Substitutions in a minibinder against a bacterial L,D-transpeptidase domain

An exposed strand bordered by greasy side chains and lysines poses a mixed chemical problem. A binder must replace the water around the strand's backbone with hydrogen bonds, cover the nonpolar surface, and accommodate the charges. Here that site belongs to a bacterial L,D-transpeptidase (L,D-TPase) catalytic domain-containing protein, and the binder is a 67-residue miniprotein with three helices and one strand. All structures and binding effects described here are computed, not measured.

Target sequence: MEKADGHWKCVSDPIPAKVGRNGFALSGEKREGDGKTPSGIFLLKRTFGYEETVRTKMPYRQVSEVDLWVDDPNSPDYNQWVKQGETSAGSYEKMKREDEQYKYGIVIEYNTDPVIKGHGSAIFFHVWMAWGVPTAGCVAVSEEDMIKILEWLDPNAFPLIIMGIKNESEEGH

Starting binder: MSRRELAREIVKRYVERAKKEDPEEVLEEFVEEASEKFSDSELLEYEAEALREEGVRVLIIIFQANN

Modelled complex:
């Protein structure tokens, strides 16, 4: 507990993170497939993972082979969580992957309500493939840090994620 | 009023509303308005400071340019 510096925190310390391979998209500029992480302030409302239970106060859902996230911009289900057989979409992400990346995941509520076709989909906060490997637009950290974040989050504390580029000219000249 | 003071006042208003109204709807309004009004890195930091002073769980992912 860090009362001496005037605030309460456990995740504002620098945490190694990976973002989209093409950096951040400015507000209004992100498009499906651009390899960019959206900039802005986003809600955290839903969590998911492979384990039956996770130490979190957040709503949590164990995902299985039938859990899909639609990334087809022409689908009426674009950027929505659906079950296999409940969509006619031409493409989607499987939320239970063959790797450990979605073992612990949090939905970043970018473009989820309302949904703007083609402006980007499936932006999650999840476990990285390996350090040094960028994402296609998600935010990724180590498994250890994801576990700590999930335990720390509290839906009654209005959880938010703020993402973007720090402007170095504001500090250094 | 400074940008820091403006950010603090706006955040405080939304946090107080979230205690009395549907927090999800209030936060969605906050996200929309704050992003439009305070859409640069300096304002993001002021908003994060203000949110944490009000007890909000804020994750901050700031990518520092590597050139």
């Amino acid at each position: 507990m860090e009362k001496a510096d005037g605030h309460w925190k456990c995740v504002s310390d620098p945490i190694p993170a990976k973002v989209g391979r093409n950096g951040f998209a400015l507000s209004g500029e992100k498009r499906e497939g651009d390899g960019k992480t959206p900039s802005g302030i986003f809600l955290l409302k839903r969590t998911f993972g492979y384990e039956e239970t996770v130490r979190t106060k957040m709503p949590y859902r164990q995902v299985s082979e039938v859990d899909l996230w639609v990334d087809d911009p022409n689908s009426p289900d674009y950027n929505q969580w659906v079950k296999q057989g409940e969509t006619s979409a031409g493409s989607y992400e499987k939320m239970k992957r063959e790797d450990e990346q979605y073992k612990y995941g949090i939905v970043i509520e970018y473009n989820t309500d309302p949904v703007i076709k083609g402006h980007g989909s499936a932006i999650f906060f999840h476990v990285w493939m390996a350090w040094g490997v960028p994402t296609a637009g998600c935010v990724a950290v180590s498994e250890e840090d994801m576990i700590k974040i999930l335990e720390w989050l509290d839906p009654n504390a209005f959880p938010l994620i703020i993402m973007g580029i720090k402007n170095e000219s504001e500090e250094g000249h | 009023m400074s940008r820091r003071e403006l950010a603090r006042e706006i955040v405080k208003r939304y946090v107080e509303r979230a205690k009395k109204e549907d927090p999800e709807e209030v936060l969605e309004e906050f996200v929309e308005e704050a992003s439009e009004k305070f859409s640069d890195s300096e304002l993001l930091e002021y908003e994060a400071e203000a949110l944490r002073e009000e007890g909000v769980r804020v994750l901050i992912i700031i990518f520092q340019a590597n050139n």

Substitutions are always in the binder. Each trial builds on the best design so far, initially the starting binder, and is compared with it. Only improvements are carried forward.

1. A18F and E42R change residues in helices 1 and 3 that have no lasting contact with the target. According to the prediction, the variant binds worse than the starting design. It cannot be placed reliably on the target, so no contacts explain the loss.

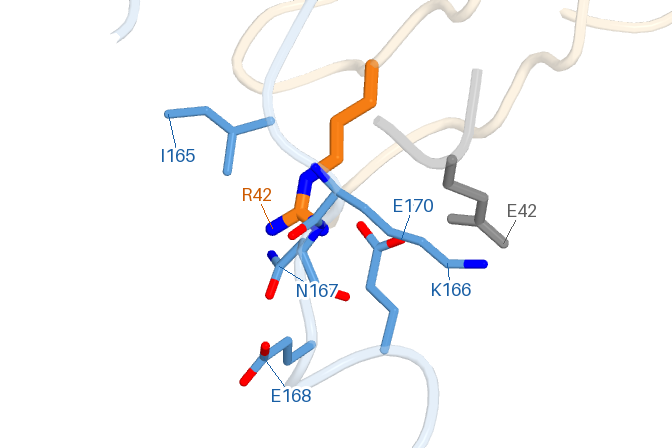
E42R laid onto the earlier pose near target K166, N167 and E168, with the old side chain gray, the new one orange and target residues blue. These views use one predicted model apiece and draw its polar contacts as dashes; the text counts only contacts that most of the models share.

2. V58Y and F63L alter the binder's strand, where V58 rests on target I162 and F63 meets target F24 while pairing with the backbone of target G164 and K166. If we introduce both, we see looser predicted binding. The pose is uncertain, and neither substitution can be singled out.

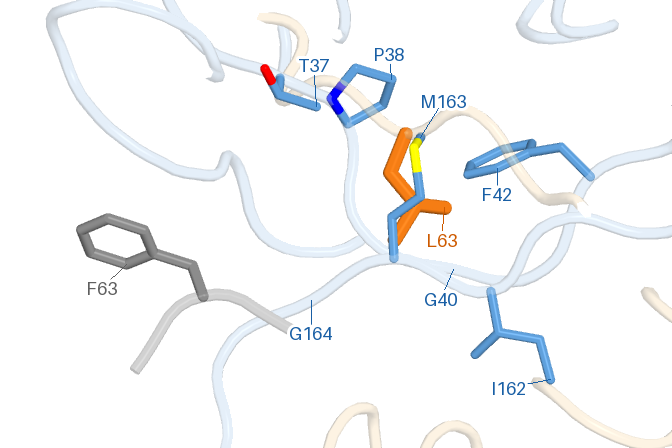
F63L laid onto the earlier pose, with target I162, M163 and G164.

3. L59F and I61V change the middle of the strand. L59 sits among target F125, I149, W152 and I161, and I61 touches target V139 and I161. In simulations of the complex, the variant is predicted to bind less favorably. No dependable pose emerges. Phenylalanine may crowd the leucine's pocket, but the pair does not test that separately.

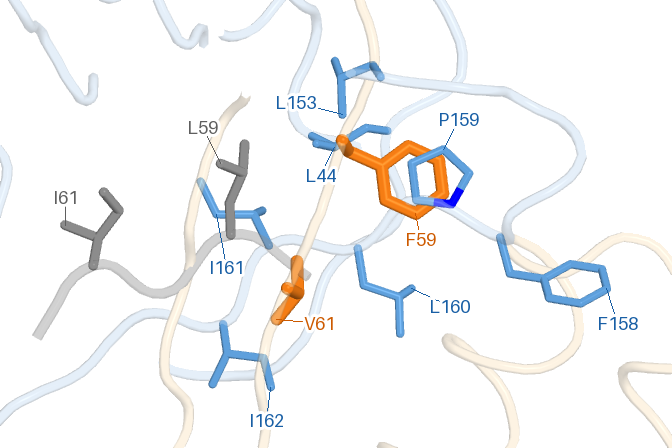
L59F and I61V laid onto the earlier pose, with target L160, I161 and I162.

4. P23V replaces a helix 2 proline lying against target F158, and F63Y adds a hydroxyl to the ring that meets target F24. On a quick pass, the pair seems to hurt predicted binding. Without a trustworthy model of the complex, the cause stays open.

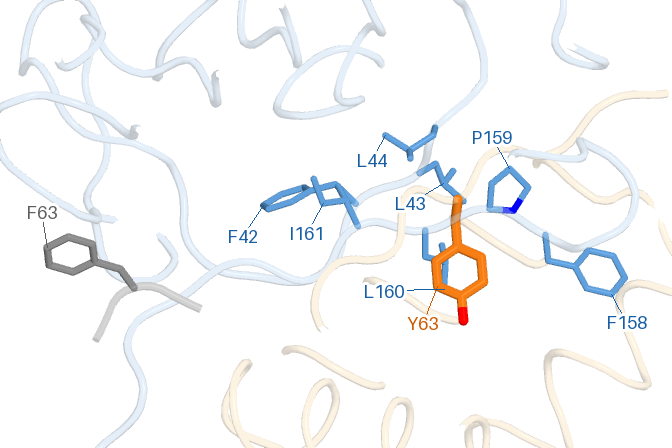
F63Y laid onto the earlier pose, with target F158, P159 and L160.

5. E45Y removes a helix 3 salt bridge to target K166, while G55M replaces a loop glycine that grazes target A157. The prediction is that this variant binds worse. Its placement is unresolved, though losing either the charge pair or glycine's backbone freedom could be responsible.

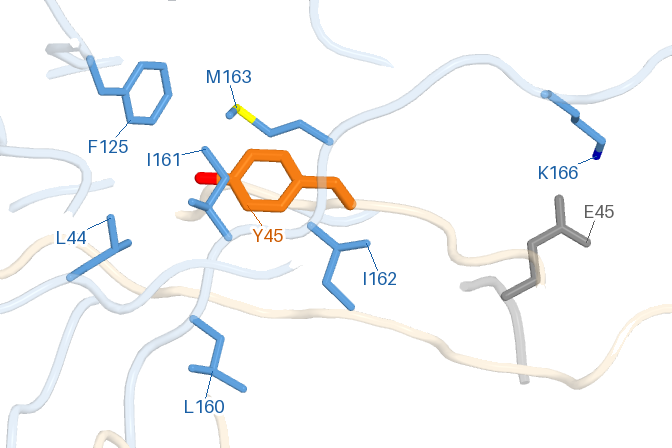
E45Y laid onto the earlier pose, with target I162, M163 and K166.

6. E24D shortens a helix 2 glutamate that forms a salt bridge with target K45, and R52S trims a helix 3 arginine that brushes target S12. With both introduced, modelled binding loosens. No clear pose results, so a shortfall in aspartate's reach is only one possible reason.

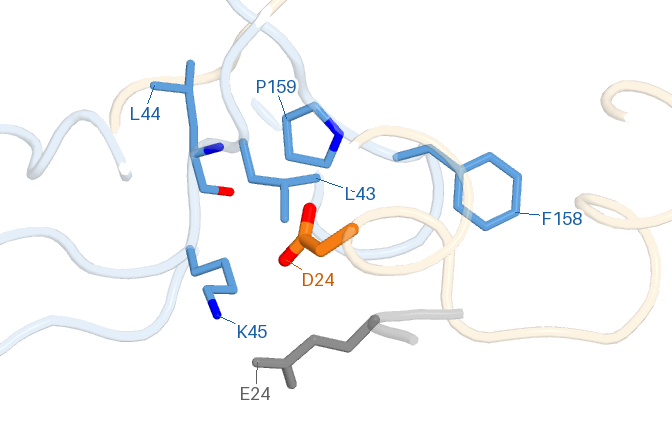
E24D laid onto the earlier pose, with target L43, K45 and F158.

7. L27M changes a helix 2 leucine touching target L43 and F158, and F63R replaces the strand's ring on target F24 with a charged side chain. In simulations, the variant's computed binding is far more favorable, and both substitutions are kept. M27 still touches target F158, and the backbone of R63 hydrogen-bonds to target N167. The binder shifts, bringing its F38 against target S39, G40 and G164. This reseating may explain the gain, which cannot be assigned to either substitution alone.

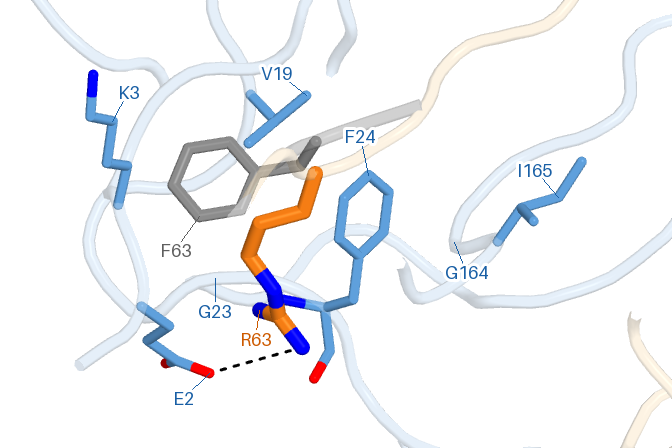
F63R with target F24, G164 and I165.

8. E47V replaces a helix 3 glutamate with no stable target contact, and I61V shortens a strand residue now touching target W8, V139, I161 and M163. At first look, the pair seems to help predicted binding greatly, and it is carried forward. V61 keeps its backbone pairing and all those neighbors but W8, while V47 only grazes target I41. The pose moves again, so that binder F30 and L43 cover target I41 in place of binder F38. Better nonpolar packing there is a plausible joint effect.

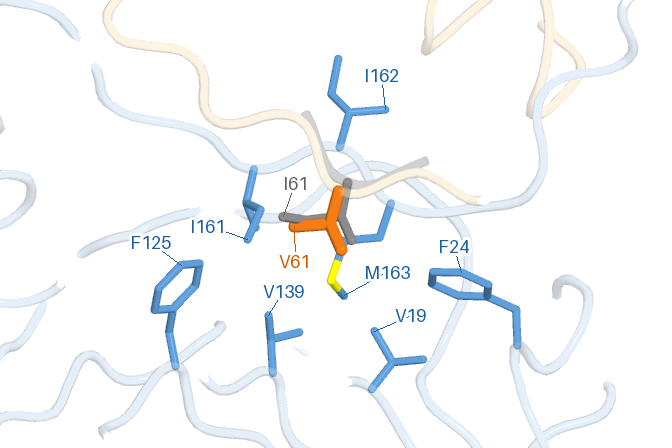
I61V with target V139, I161 and M163.

9. E28R reverses the charge of a helix 2 residue that touches target L43, pairs with target K45 and lies near target D113. Q64N shortens a strand residue skimming target K166. According to the prediction, binding is about the same. R28 brushes target L43 and D113, and N64 brushes target W8 and K166. Relief of repulsion from D113 may offset the lost salt bridge.

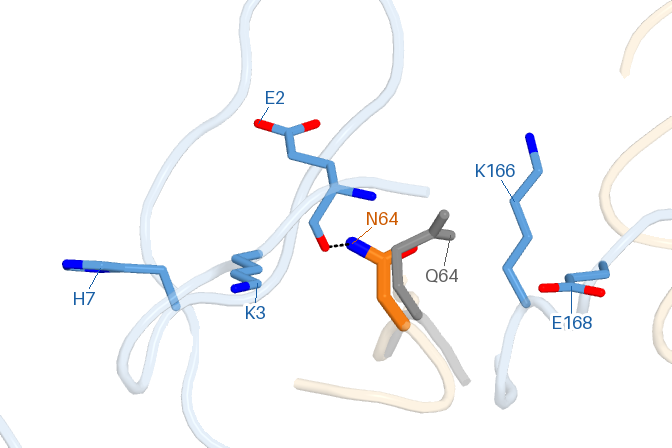
Q64N with target H7, K166 and E168.

10. V58Y, now alone, puts a large ring where valine rests on target I162. If we introduce it, we see looser computed binding. Y58 lies on target L160 instead, and its binder neighbors R57 and L59 lose touch with target P159 and I149, respectively. The bulk probably disturbs the strand's seating.

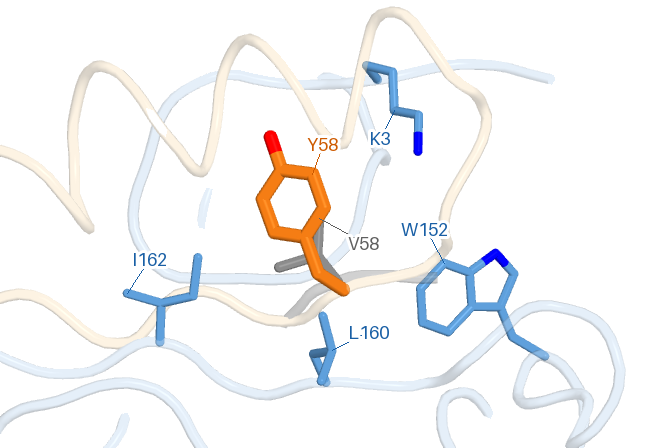
V58Y with target W152, L160 and I162.

11. A48S adds a hydroxyl in helix 3, at the fringe of target I162, and Q64E adds a charge at the fringe of target K166. In simulations, the variant is predicted to bind about as favorably as the best design so far. S48 stays marginal and E64 finds no steady partner, suggesting that a nearby lysine does not guarantee a salt bridge.

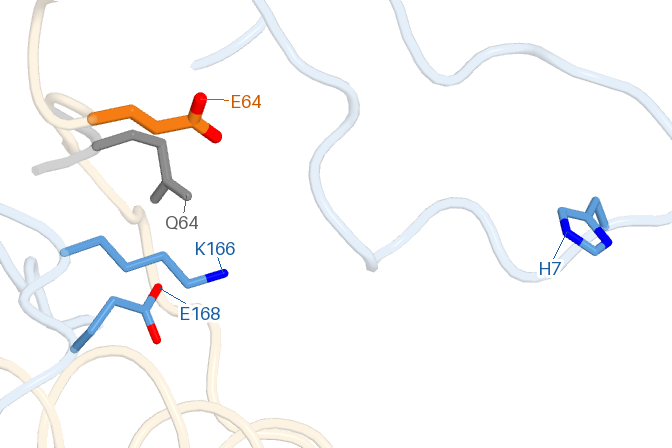
Q64E with target H7, K166 and E168.

12. I62Y enlarges a strand residue that only skims target F24 and G164. A quick pass suggests that it helps predicted binding, and it is kept. Y62 lies against target K166, although binder V56 and I60 lose their respective contacts with target L160 and I162. An aromatic face can cover lysine's hydrocarbon stem, which may outweigh those losses.

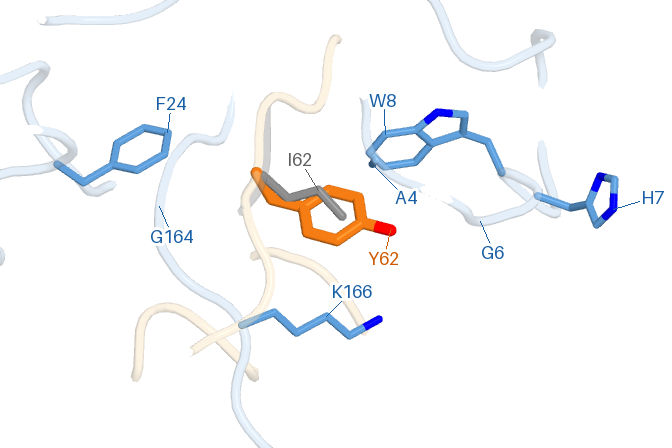
I62Y with target W8, F24, G164 and K166.

13. L44Y changes a helix 3 leucine lying across target I162, M163, G164 and K166. The variant is predicted to bind worse. Y44 keeps those contacts, reaches target I165 and hydrogen-bonds to the backbone of target G164. However, binder E24 loses its salt bridge to target K45, and binder S41 its hydrogen bond to target N167. The local gains apparently cost more elsewhere.

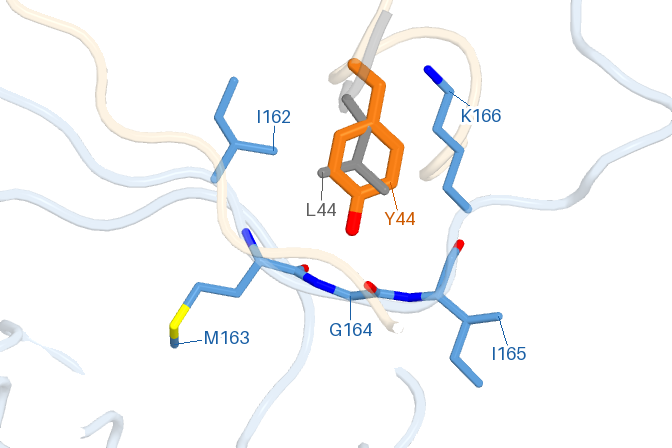
L44Y with target I162, G164, I165 and K166.

14. V26A trims a helix 2 residue with no regular target contact, and S41N changes the helix 3 serine bonded to the backbone of target N167. When we introduce both, modelled binding holds roughly steady. N41 keeps the hydrogen bond and also leans on N167, so either small polar residue seems to serve.

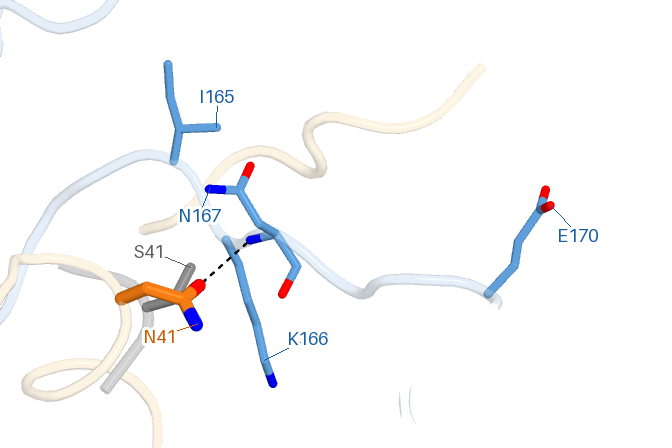
S41N with target K166, N167 and E170.

15. A18P alters a helix 1 alanine that now touches target F158, and S39D alters a loop residue without a steady target partner. In the simulated complex, the variant's computed binding is less favorable. Neither new residue engages the target, and binder F30 and L59 lose contact with target I41 and L44, respectively. Proline may distort the helix, though its effect is not isolated.

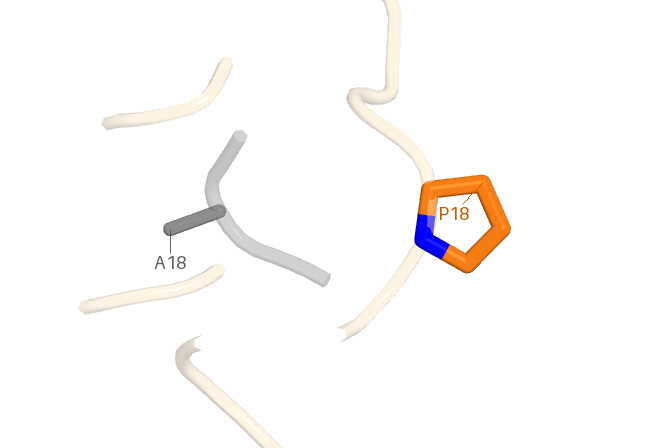
A18P, with the old binder laid onto the new pose and no target residue close enough to draw.

16. V15L lengthens a helix 1 residue that just reaches target F158. On a quick pass, it seems to hurt predicted binding severely. L15 does settle on F158, and some other contacts form, but binder F30, S41 and L43 lose their respective interactions with target I41, N167 and G40. The extra bulk may wedge the helices out of position.

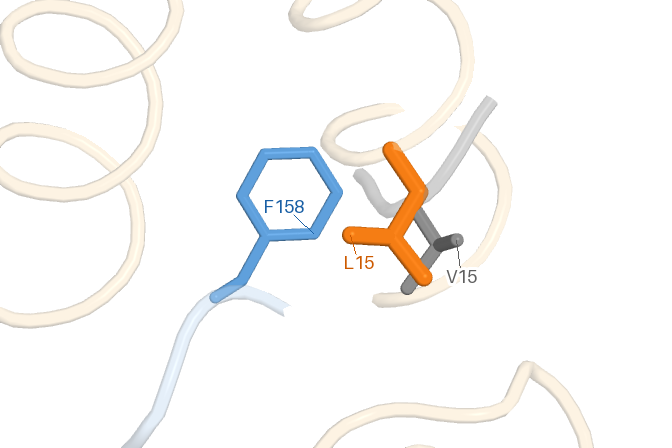
V15L with target F158.

17. V31A shrinks a helix 2 residue covering target I41 and L43, while Y62E replaces the ring on target K166 with an acid. According to the prediction, the variant binds far worse. A31 retains only target I41, and E62 merely grazes target F24 without pairing with the lysine. The pose shifts, and binder L43 leaves target G40 and I41. Lost packing at either position could be the cause.

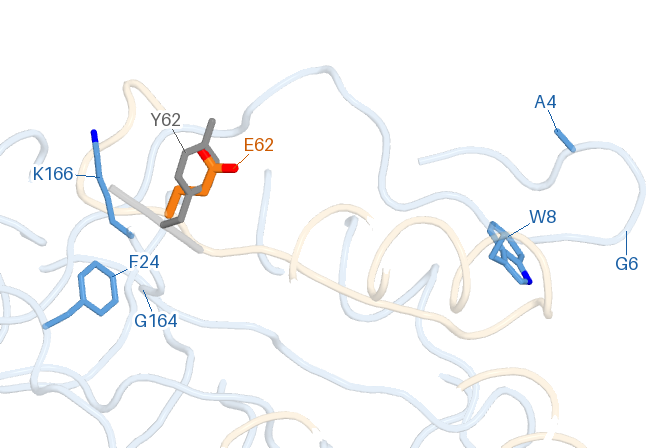
Y62E with target F24, G164 and K166.

18. F30L removes a helix 2 ring that touches target I41 and L160. If we introduce it, expected binding stays about level. L30 only brushes target I41, and binder E24 loses its salt bridge to target K45. Binder M27 now reaches target L160, which may compensate.

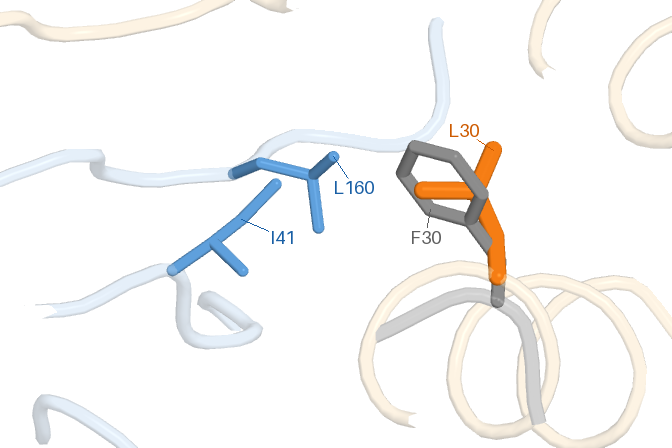
F30L with target I41 and L160.

19. S41Y replaces the serine bonded to target N167, and V58M lengthens the valine lying on target L160 and I162. In simulations, the variant is predicted to bind less favorably. Y41 touches target N167 without the hydrogen bond, and M58 keeps only target L160. Either loss could matter, and the second echoes V58Y.

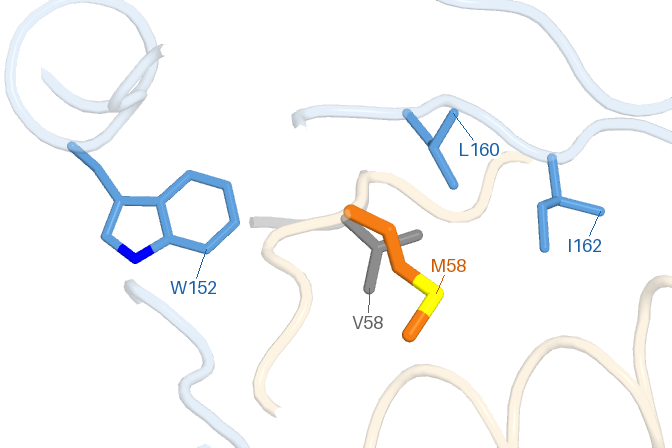
V58M with target W152, L160 and I162.

The best design overall comes from trial 12 and carries L27M, E47V, I61V, I62Y and F63R. It is predicted to bind far better than the start, with a confidently modelled interface.

Final binder: MSRRELAREIVKRYVERAKKEDPEEVMEEFVEEASEKFSDSELLEYVAEALREEGVRVLIVYRQANN

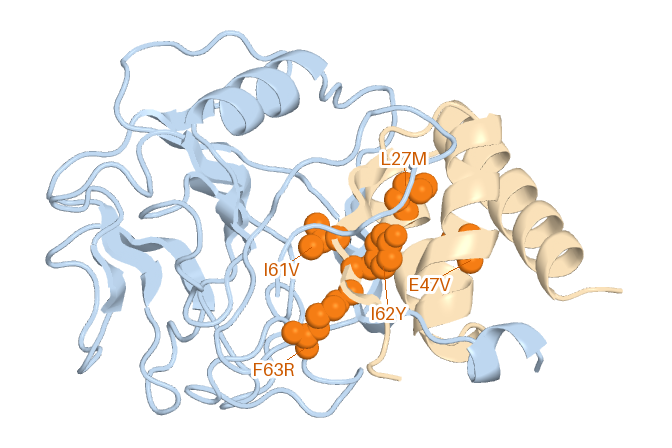
The final complex, with the target pale blue, the binder pale orange and side chains that differ from the start as orange spheres.

The predictions favor a binder whose backbone pairs with the target strand from L160 to K166. Along that stretch, they favor binder valine at 58 over target L160 and I162, leucine at 59 among target F125, I149 and W152, a compact hydrophobic residue at 61, and tyrosine at 62 against target K166. M27 with R63, and V47 with V61, are supported only as pairs.

On the binder's helices, the favored pattern puts nonpolar residues at 30, 31 and 43 around target I41, and at 18, 23 and 27 around target F158. Leucine suits binder position 44, and a small hydrogen-bonding residue suits 41. Binder E24 and E28 pair with target K45, although variants lacking either bridge can hold their predicted binding. The predictions argue against extra bulk at binder positions 15, 44 and 58, where a larger side chain can gain a local contact while others are lost across the interface.